# Editing a helical minibinder against a bacterial C1q domain

The binder covers a patch of strands and neighbouring loops on a C1q domain-containing protein from Pseudomonadota. This surface mixes exposed hydrophobic side chains with polar and charged ones.

Target sequence: MSSITLRNNTNSVAQYVVRKGQQIIARIPGIEPNAQMTIPTNETFEVVATAVIDGNTYTSAPQDVQGSMGFLAQVLQVPAQGTYEFDVQEVASKTPNALEFQKTCLSAVTFTITKDGKALQNVVVKDGFMVQTLDISDTFYVYAVVNGVTTAVTTFTNASAVVTAVTDTSDLESGYVTLQVN

Starting binder, 66 residues: SDIDYLADFIDRYGEWLLENADPRYLRNFKKYLKEFKKSEKDLTPKQKKALKKFEKFVKKLEKELQ

Predicted complex (target, then binder):
């Protein structure tokens, strides 16, 4: 429904990163000069968990995530096979407007948030029984990279905002790129 | 430390685990309980309280699976 518009009014290809709260919801590898694209702000993502235990990598099946949810990873011994089963359960989040990532095993677990098979963000939970929380409140943070210049992060709450990368033509030697939000 | 998070874990997931009791969870938690008790003398009062809460939870889970 709501979409952020990313616009490139510079002379170089612009890369964008878009966050909703602490969750990266888009990584855009390139928008051509004088082009734009839109990023839906209420998409479904997937979570995949991984752990390395005794040199072996264990990976969970992907699980859909939309809105406030929790994920609990556990490592269960399978004595008959001399191995482990890596179990990840979806649970209710105890924190409003947040994703929660928790594990009971002693090994670190990395939760990877993906969209359309592409990794957007890793959340590492190091201590057993620990919870790591990502805020997903409706505050958006955007930055761009244009010709090696990384902009300051621009913050807004309008889920239908237009974010435009522009150059400061008054100082051609500075190479300044800024983001304007409408 | 792992023990520092036990009380919060039980508060967040305890009811769900009891409703979805599974011998594999019980087996794991009994293993962890045994391991944590080896260092009990070195624990802070807060950690000892958390470990006691975990022990009570494991006993509850065990009863659900009888």
């Amino acid at each position: 429904m709501s979409s952020i518009t990313l616009r490139n009014n510079t002379n170089s290809v612009a890369q964008y990163v878009v966050r909703k709260g602490q969750q990266i919801i888009a990584r855009i590898p390139g928008i051509e000069p004088n082009a734009q694209m839109t990023i839906p702000t209420n998409e479904t993502f997937e979570v995949v968990a991984t752990a390395v235990i005794d040199g072996n990598t264990y990976t969970s099946a992907p699980q859909d995530v939309q809105g406030s949810m929790g994920f609990l990873a556990q490592v269960l011994q399978v004595p008959a096979q001399g191995t482990y089963e890596f179990d990840v359960q979806e649970v209710a989040s105890k924190t409003p407007n947040a994703l929660e990532f928790q594990k009971t095993c002693l090994s670190a677990v990395t939760f990877t948030i993906t969209k359309d098979g592409k990794a957007l963000q890793n959340v590492v939970v190091k201590d057993g029984f620990m919870v790591q929380t990502l805020d997903i409140s409706d505050t958006f943070y955007v930055y761009a990279v244009v010709n090696g210049v990384t902009t300051a992060v621009t913050t807004f709450t309008n889920a239908s905002a237009v974010v435009t990368a522009v150059t400061d033509t008054s100082d051609l030697e500075s190479g300044y790129v800024t983001l304007q939000v409408n | 430390s792992d023990i520092d998070y036990l009380a919060d874990f039980i508060d967040r997931y305890g009811e769900w685990l009891l409703e979805n009791a599974d011998p594999r969870y019980l087996r794991n938690f009994k293993k962890y309980l045994k391991e944590f008790k080896k260092s009990e003398k070195d624990l802070t009062p807060k950690q000892k309280k958390a470990l006691k809460k975990f022990e009570k939870f494991v006993k509850k889970l065990e009863k659900e699976l009888q």

All structures and binding effects described here are computed, not measured. Each mutant carries one edit and is compared with the incumbent, the best design up to that point.

## R24Q

The R24Q mutant is predicted to bind worse than the starting design. In the binder's second helix, R24 lies against target L76 and forms a salt bridge with target E85. Glutamine is shorter and neutral, so it cannot keep that charge pairing. The mutant has no reliable pose, leaving its contacts unknown.

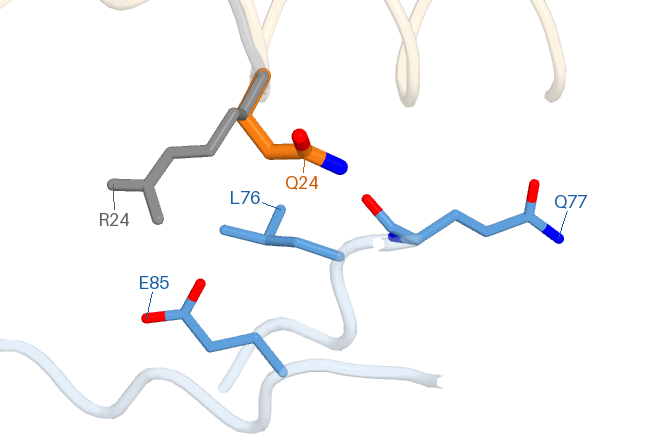
R24Q laid onto the earlier design's pose near L76, Q77 and E85, with the old side chain gray, the new one orange and target residues blue. Only one of the repeated predictions is pictured each time, with dashes for its possible hydrogen bonds; the text counts only contacts that most of the models share.

## R24I

R24I is also predicted to weaken binding, and its placement is uncertain. Isoleucine could suit target L76 but offers nothing to E85. Both replacements give up arginine's reach and charge, suggesting that these matter in the starting pose.

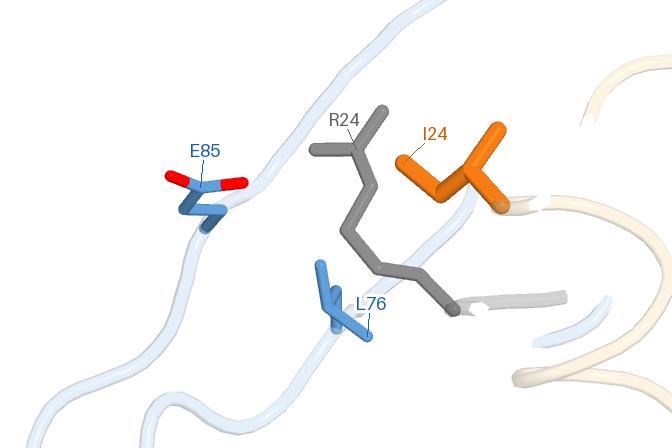
R24I beside target L76 and E85.

## N28F

N28F leaves predicted binding about the same, so the incumbent stays. Binder N28, in the second helix, hydrogen-bonds to the backbone of target V75. Phenylalanine instead lies across V75, L76, Q77 and Y84, while binder W16 gains contact with target L72. The extra packing may just offset the lost hydrogen bond.

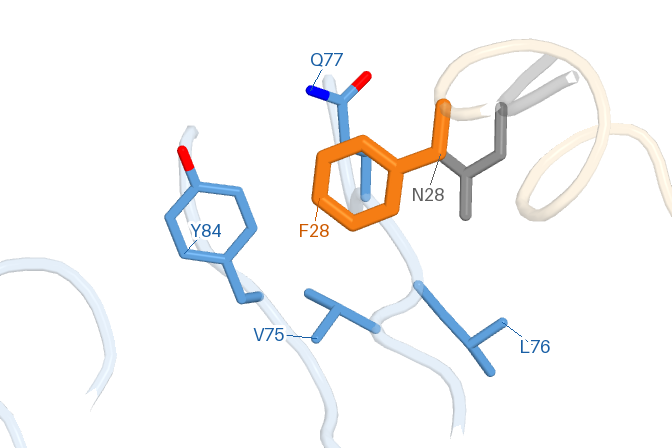
N28F with target V75, L76, Q77 and Y84.

## L6Q

With L6Q, the binder is predicted to bind worse. L6, in the first helix, rests against the aromatic ring of target F129. The mutant cannot be placed with confidence, but a polar amide is plausibly a poorer partner for that ring than leucine.

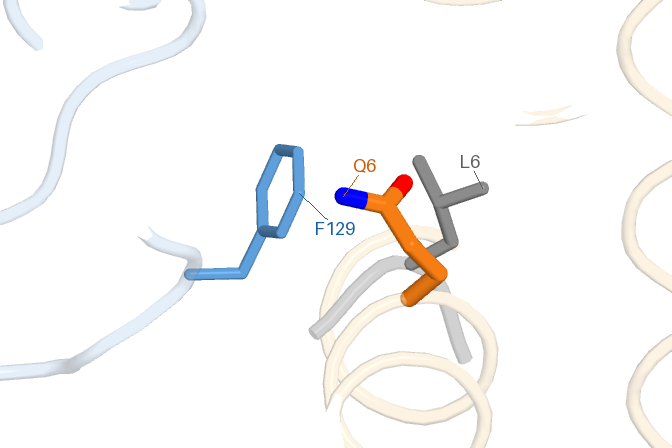
L6Q next to target F129.

## F9H

F9H is predicted to weaken binding. From the binder's first helix, F9 touches target Q102, T104 and F129. Histidine keeps a ring, though a smaller and more polar one that may fill this space less well. No dependable pose emerges.

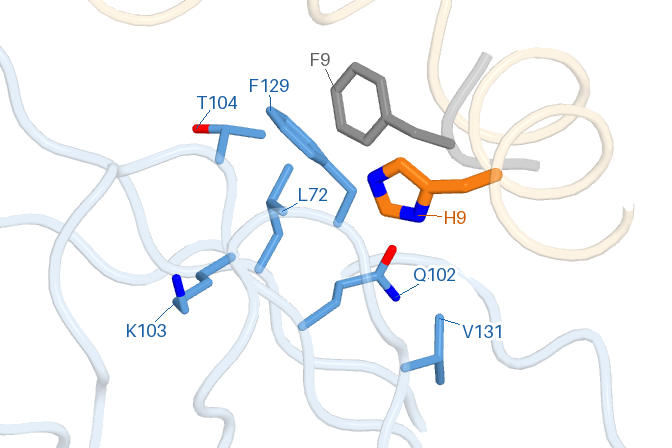
F9H among target L72, Q102, K103, T104, F129 and V131.

## D22N

The D22N mutant is predicted to bind better and becomes the incumbent. Position 22 sits in the loop between the binder's first two helices, and neither side chain makes steady contact with the target. Elsewhere, binder R12 loses contact with target V131. The contacts do not explain the gain, although removing a negative charge could affect the loop or longer-range electrostatics.

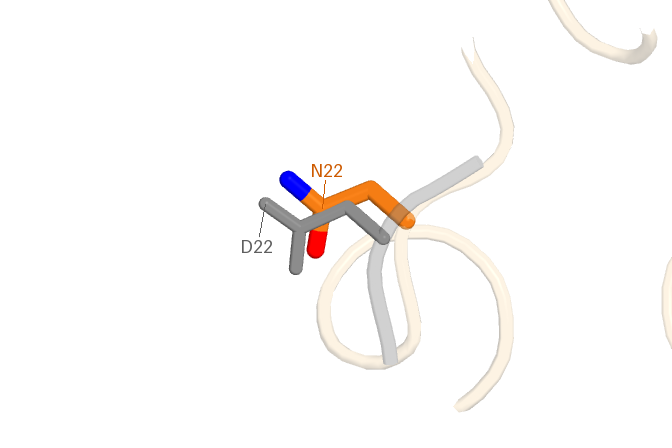
D22N, with no target residue close enough to be drawn.

## Y5F

Added to the D22N design, Y5F is predicted to make binding far worse. Y5, in the binder's first helix, lies along target D127, F129 and M130, and the mutant has no trustworthy pose. Only a hydroxyl is removed, which suggests that this group matters, though no specific hydrogen bond accounts for it.

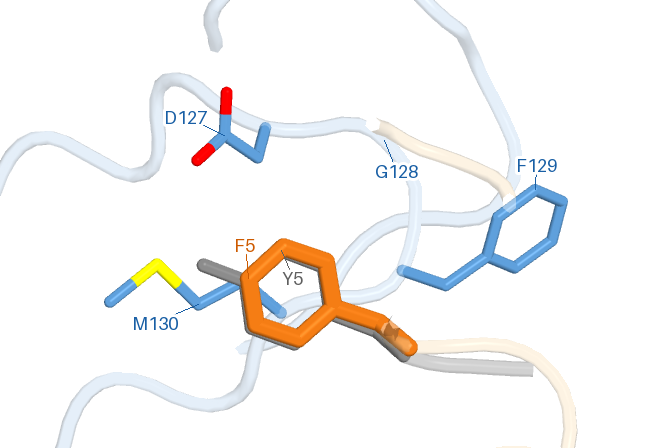
Y5F beside target D127, G128, F129 and M130.

## Y32P

Y32P is predicted to bind worse. In the incumbent, Y32 reaches from the second helix to target T104, L106 and F129. Proline keeps only the F129 contact, though binder R12 regains target V131. Besides covering less surface, proline lacks a backbone NH and may distort the helix.

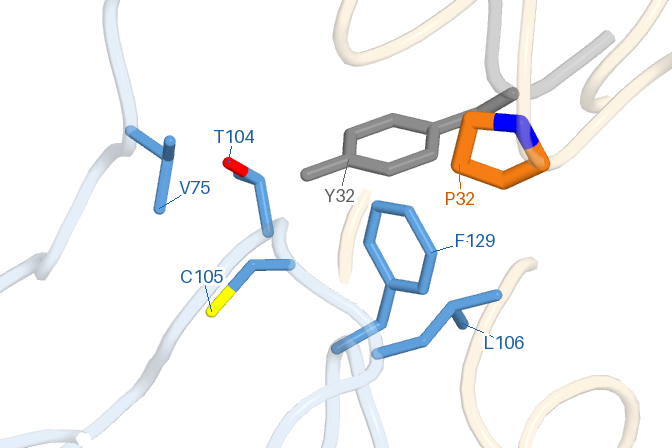
Y32P with target V75, T104, C105, L106 and F129.

## Y32K

Y32K probably weakens predicted binding as well. Lysine still reaches target L106 and F129 but not T104. Binder Y5 also loses target D127, R12 loses K94, and N28 loses its hydrogen bond to the V75 backbone. Taken with proline, this hints that the site prefers a broad ring.

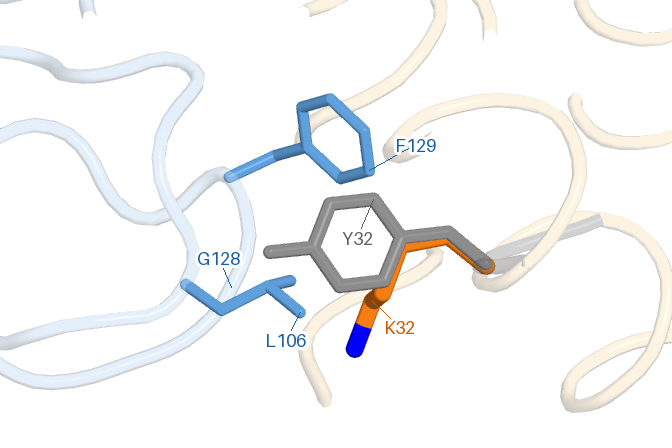
Y32K near target L106, G128 and F129, with the old binder laid onto the new pose.

## Y5E

The Y5E mutant is predicted to bind worse and has no well-defined pose. Glutamate removes the ring that meets target F129 and M130 and could bring negative charge near D127. Since neither a bare ring nor an acid substitutes, the site seems to want tyrosine's ring and hydroxyl together.

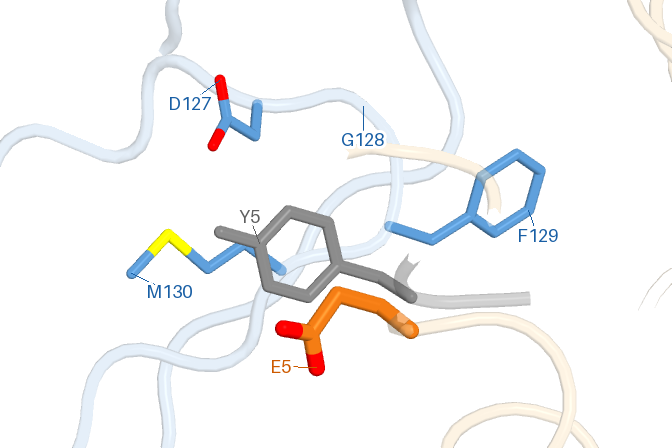
Y5E beside target D127, G128, F129 and M130.

## F9T

Predicted binding is far worse with F9T. Threonine is probably too short to span target Q102, T104 and F129, and its branching suits helices poorly. The mutant's pose is unresolved, but this result and F9H both point to a need for a large nonpolar side chain.

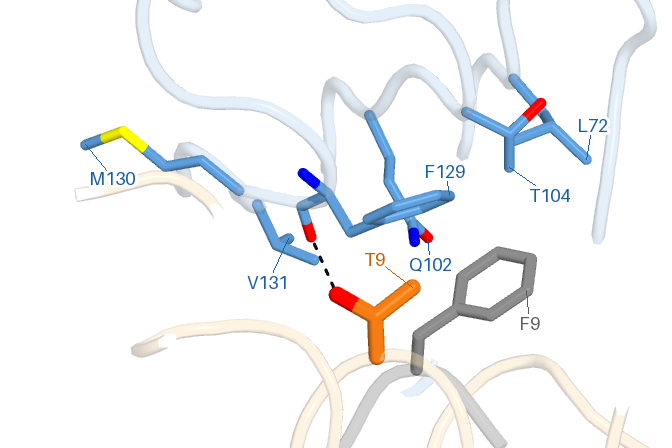
F9T among target L72, Q102, T104, F129, M130 and V131.

## F54Y

F54Y is predicted to weaken binding. F54 reaches target F129 from the binder's third helix. The added hydroxyl may crowd this hydrophobic cluster or be buried without a partner, though no reliable pose is available to check.

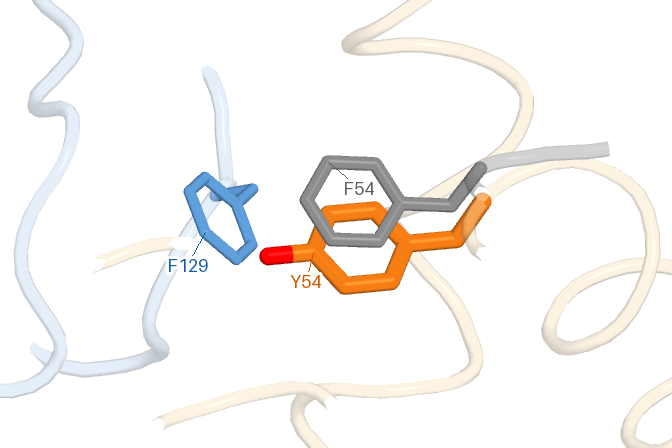
F54Y next to target F129.

## F36L

The F36L mutant is predicted to bind far worse and cannot be docked convincingly. F36, in the binder's second helix, also meets target F129. Leucine is hydrophobic but smaller and not aromatic, so ring size and shape appear to count here.

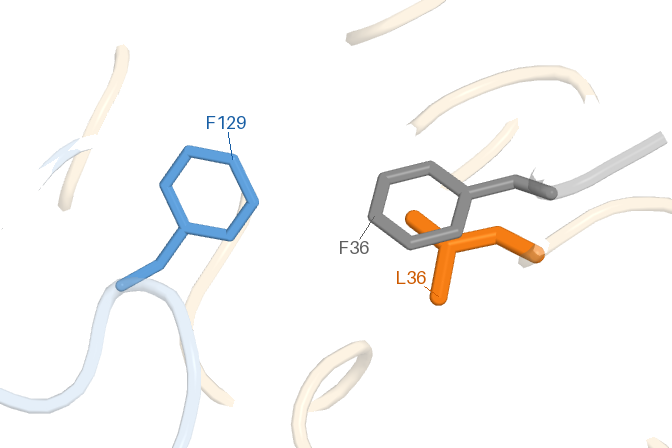
F36L next to target F129.

## R12Y

R12Y brings a large predicted weakening of binding. In the binder's first helix, R12 runs alongside target K94 and forms a salt bridge with E100. Tyrosine cannot supply the positive charge, a likely cause of the loss, although the mutant's own contacts are uncertain.

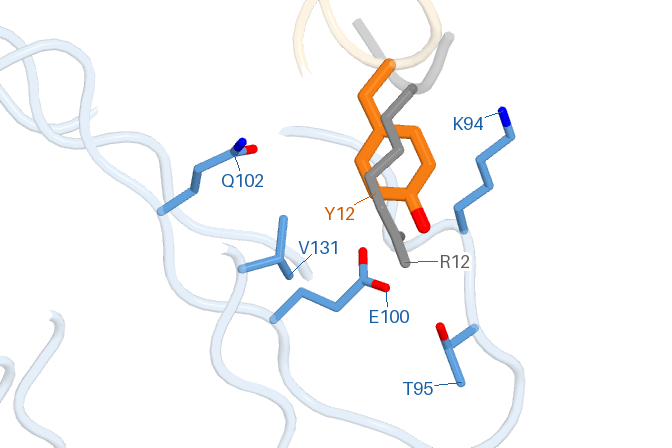
R12Y with target K94, T95, E100, Q102 and V131.

## F29H

With F29H, the design is predicted to bind worse. F29, in the binder's second helix, contacts target T104 and F129. The mutant settles into no clear pose. As at position 9, histidine may be too small and polar for the space beside F129.

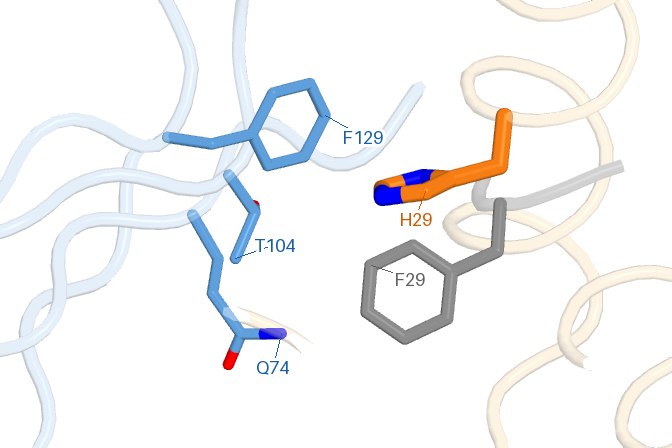
F29H near target Q74, T104 and F129.

## N28L

N28L is predicted to weaken binding. Leucine touches target V75 and Q77 but gives up asparagine's L76 contact and its hydrogen bond to the V75 backbone. Elsewhere, binder R12 gains target V131, W16 gains Q74, and Y32 hydrogen-bonds to the L106 backbone. However, binder F9 and Y32 both lose T104, and Y25 loses a hydrogen bond to target D87. Leucine may cover too little surface to repay these losses, whereas the larger phenylalanine broke even in the starting design.

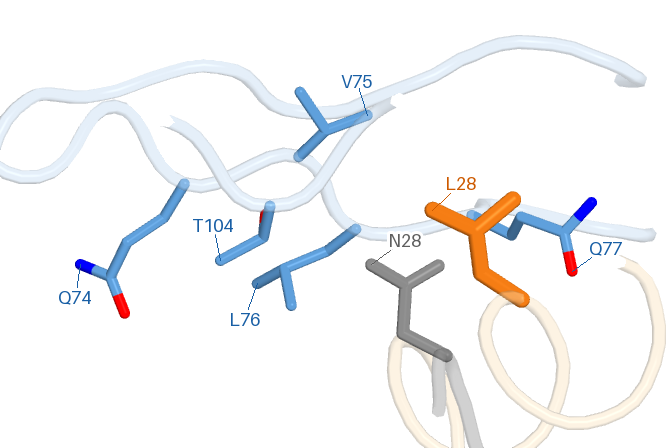
N28L with target Q74, V75, L76, Q77 and T104.

## W16Y

The W16Y mutant is predicted to bind far better and becomes the incumbent, carrying D22N forward. W16, in the binder's first helix, lies against target Q89 and V91. Tyrosine keeps both, adds L72, and the pose shifts. Binder R12 gains a hydrogen bond to target T95 and contact with V131, while L17 reaches T104. In exchange, binder D2 loses its hydrogen bond to the G128 backbone, Y5 loses D127, and F9 loses T104. The smaller ring may let the whole binder seat more favorably.

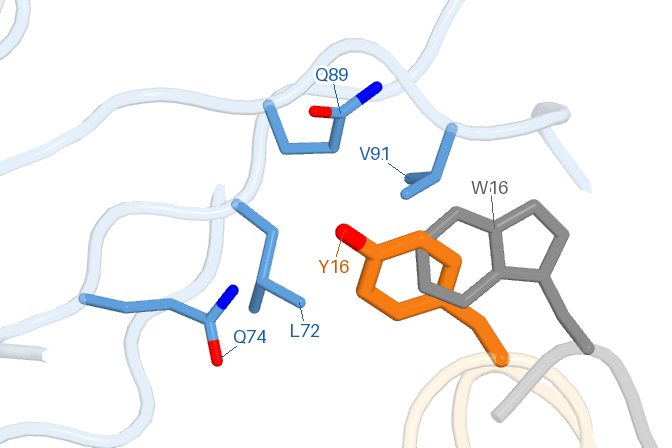
W16Y with target L72, Q74, Q89 and V91.

## N22S

N22S is predicted to make binding far worse. In the shifted pose, the binder's loop residue N22 touches target L76 and Q77 and hydrogen-bonds to the Q77 backbone. Serine makes no steady contact, probably because it is too short. Binder L17 also loses target T104, P23 loses Q77, and Y25 loses L76. A position that once made no contact now seems to anchor the loop.

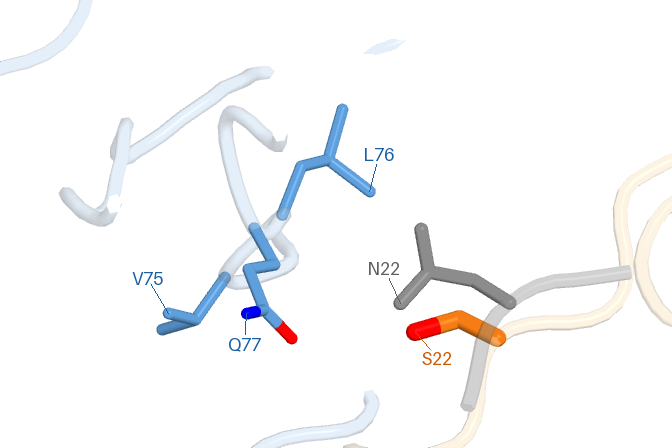
N22S near target V75, L76 and Q77.

## What this target wants from a binder

The best design overall combines D22N and W16Y. It has a confidently modelled interface and is predicted to bind far better than the start.

Final sequence: SDIDYLADFIDRYGEYLLENANPRYLRNFKKYLKEFKKSEKDLTPKQKKALKKFEKFVKKLEKELQ

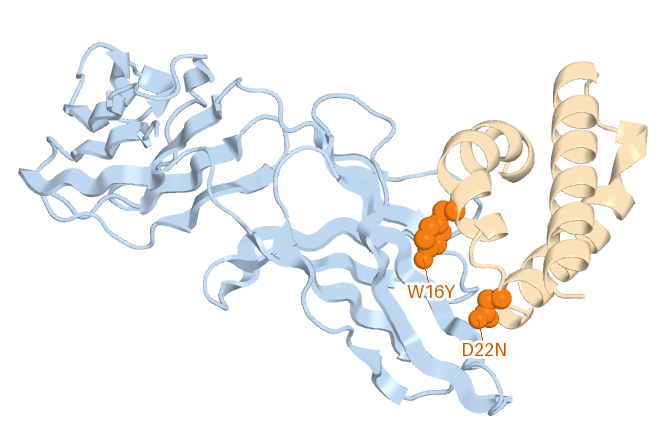
The final complex, with the target pale blue, the binder pale orange and the side chains that differ from the start as orange spheres.

Above all, the predictions favor a hydrophobic, largely aromatic cluster around target F129. The binder supplies it with phenylalanine at 9, 29, 36 and 54, leucine at 6, and tyrosine at 5 and 32. Even similar rings are not interchangeable: position 5 prefers to keep its hydroxyl, while position 54 does better without one.

On the strands, the predictions favor tyrosine over tryptophan at binder position 16, against target L72, Q89 and V91. They also favor arginine at 12, paired with target E100, and asparagine at 22, which reaches the Q77 backbone in the final pose. Arginine at 24 and asparagine at 28 were not bettered, but both were tested before the pose shifted. Binder R24 now lies against target V75, L76 and Y84, and N28 hydrogen-bonds to the T104 backbone.

The edits predicted to cost binding show what to avoid: smaller or more polar side chains around F129, proline at 32, neutral replacements for either arginine, and serine at 22 in the final pose.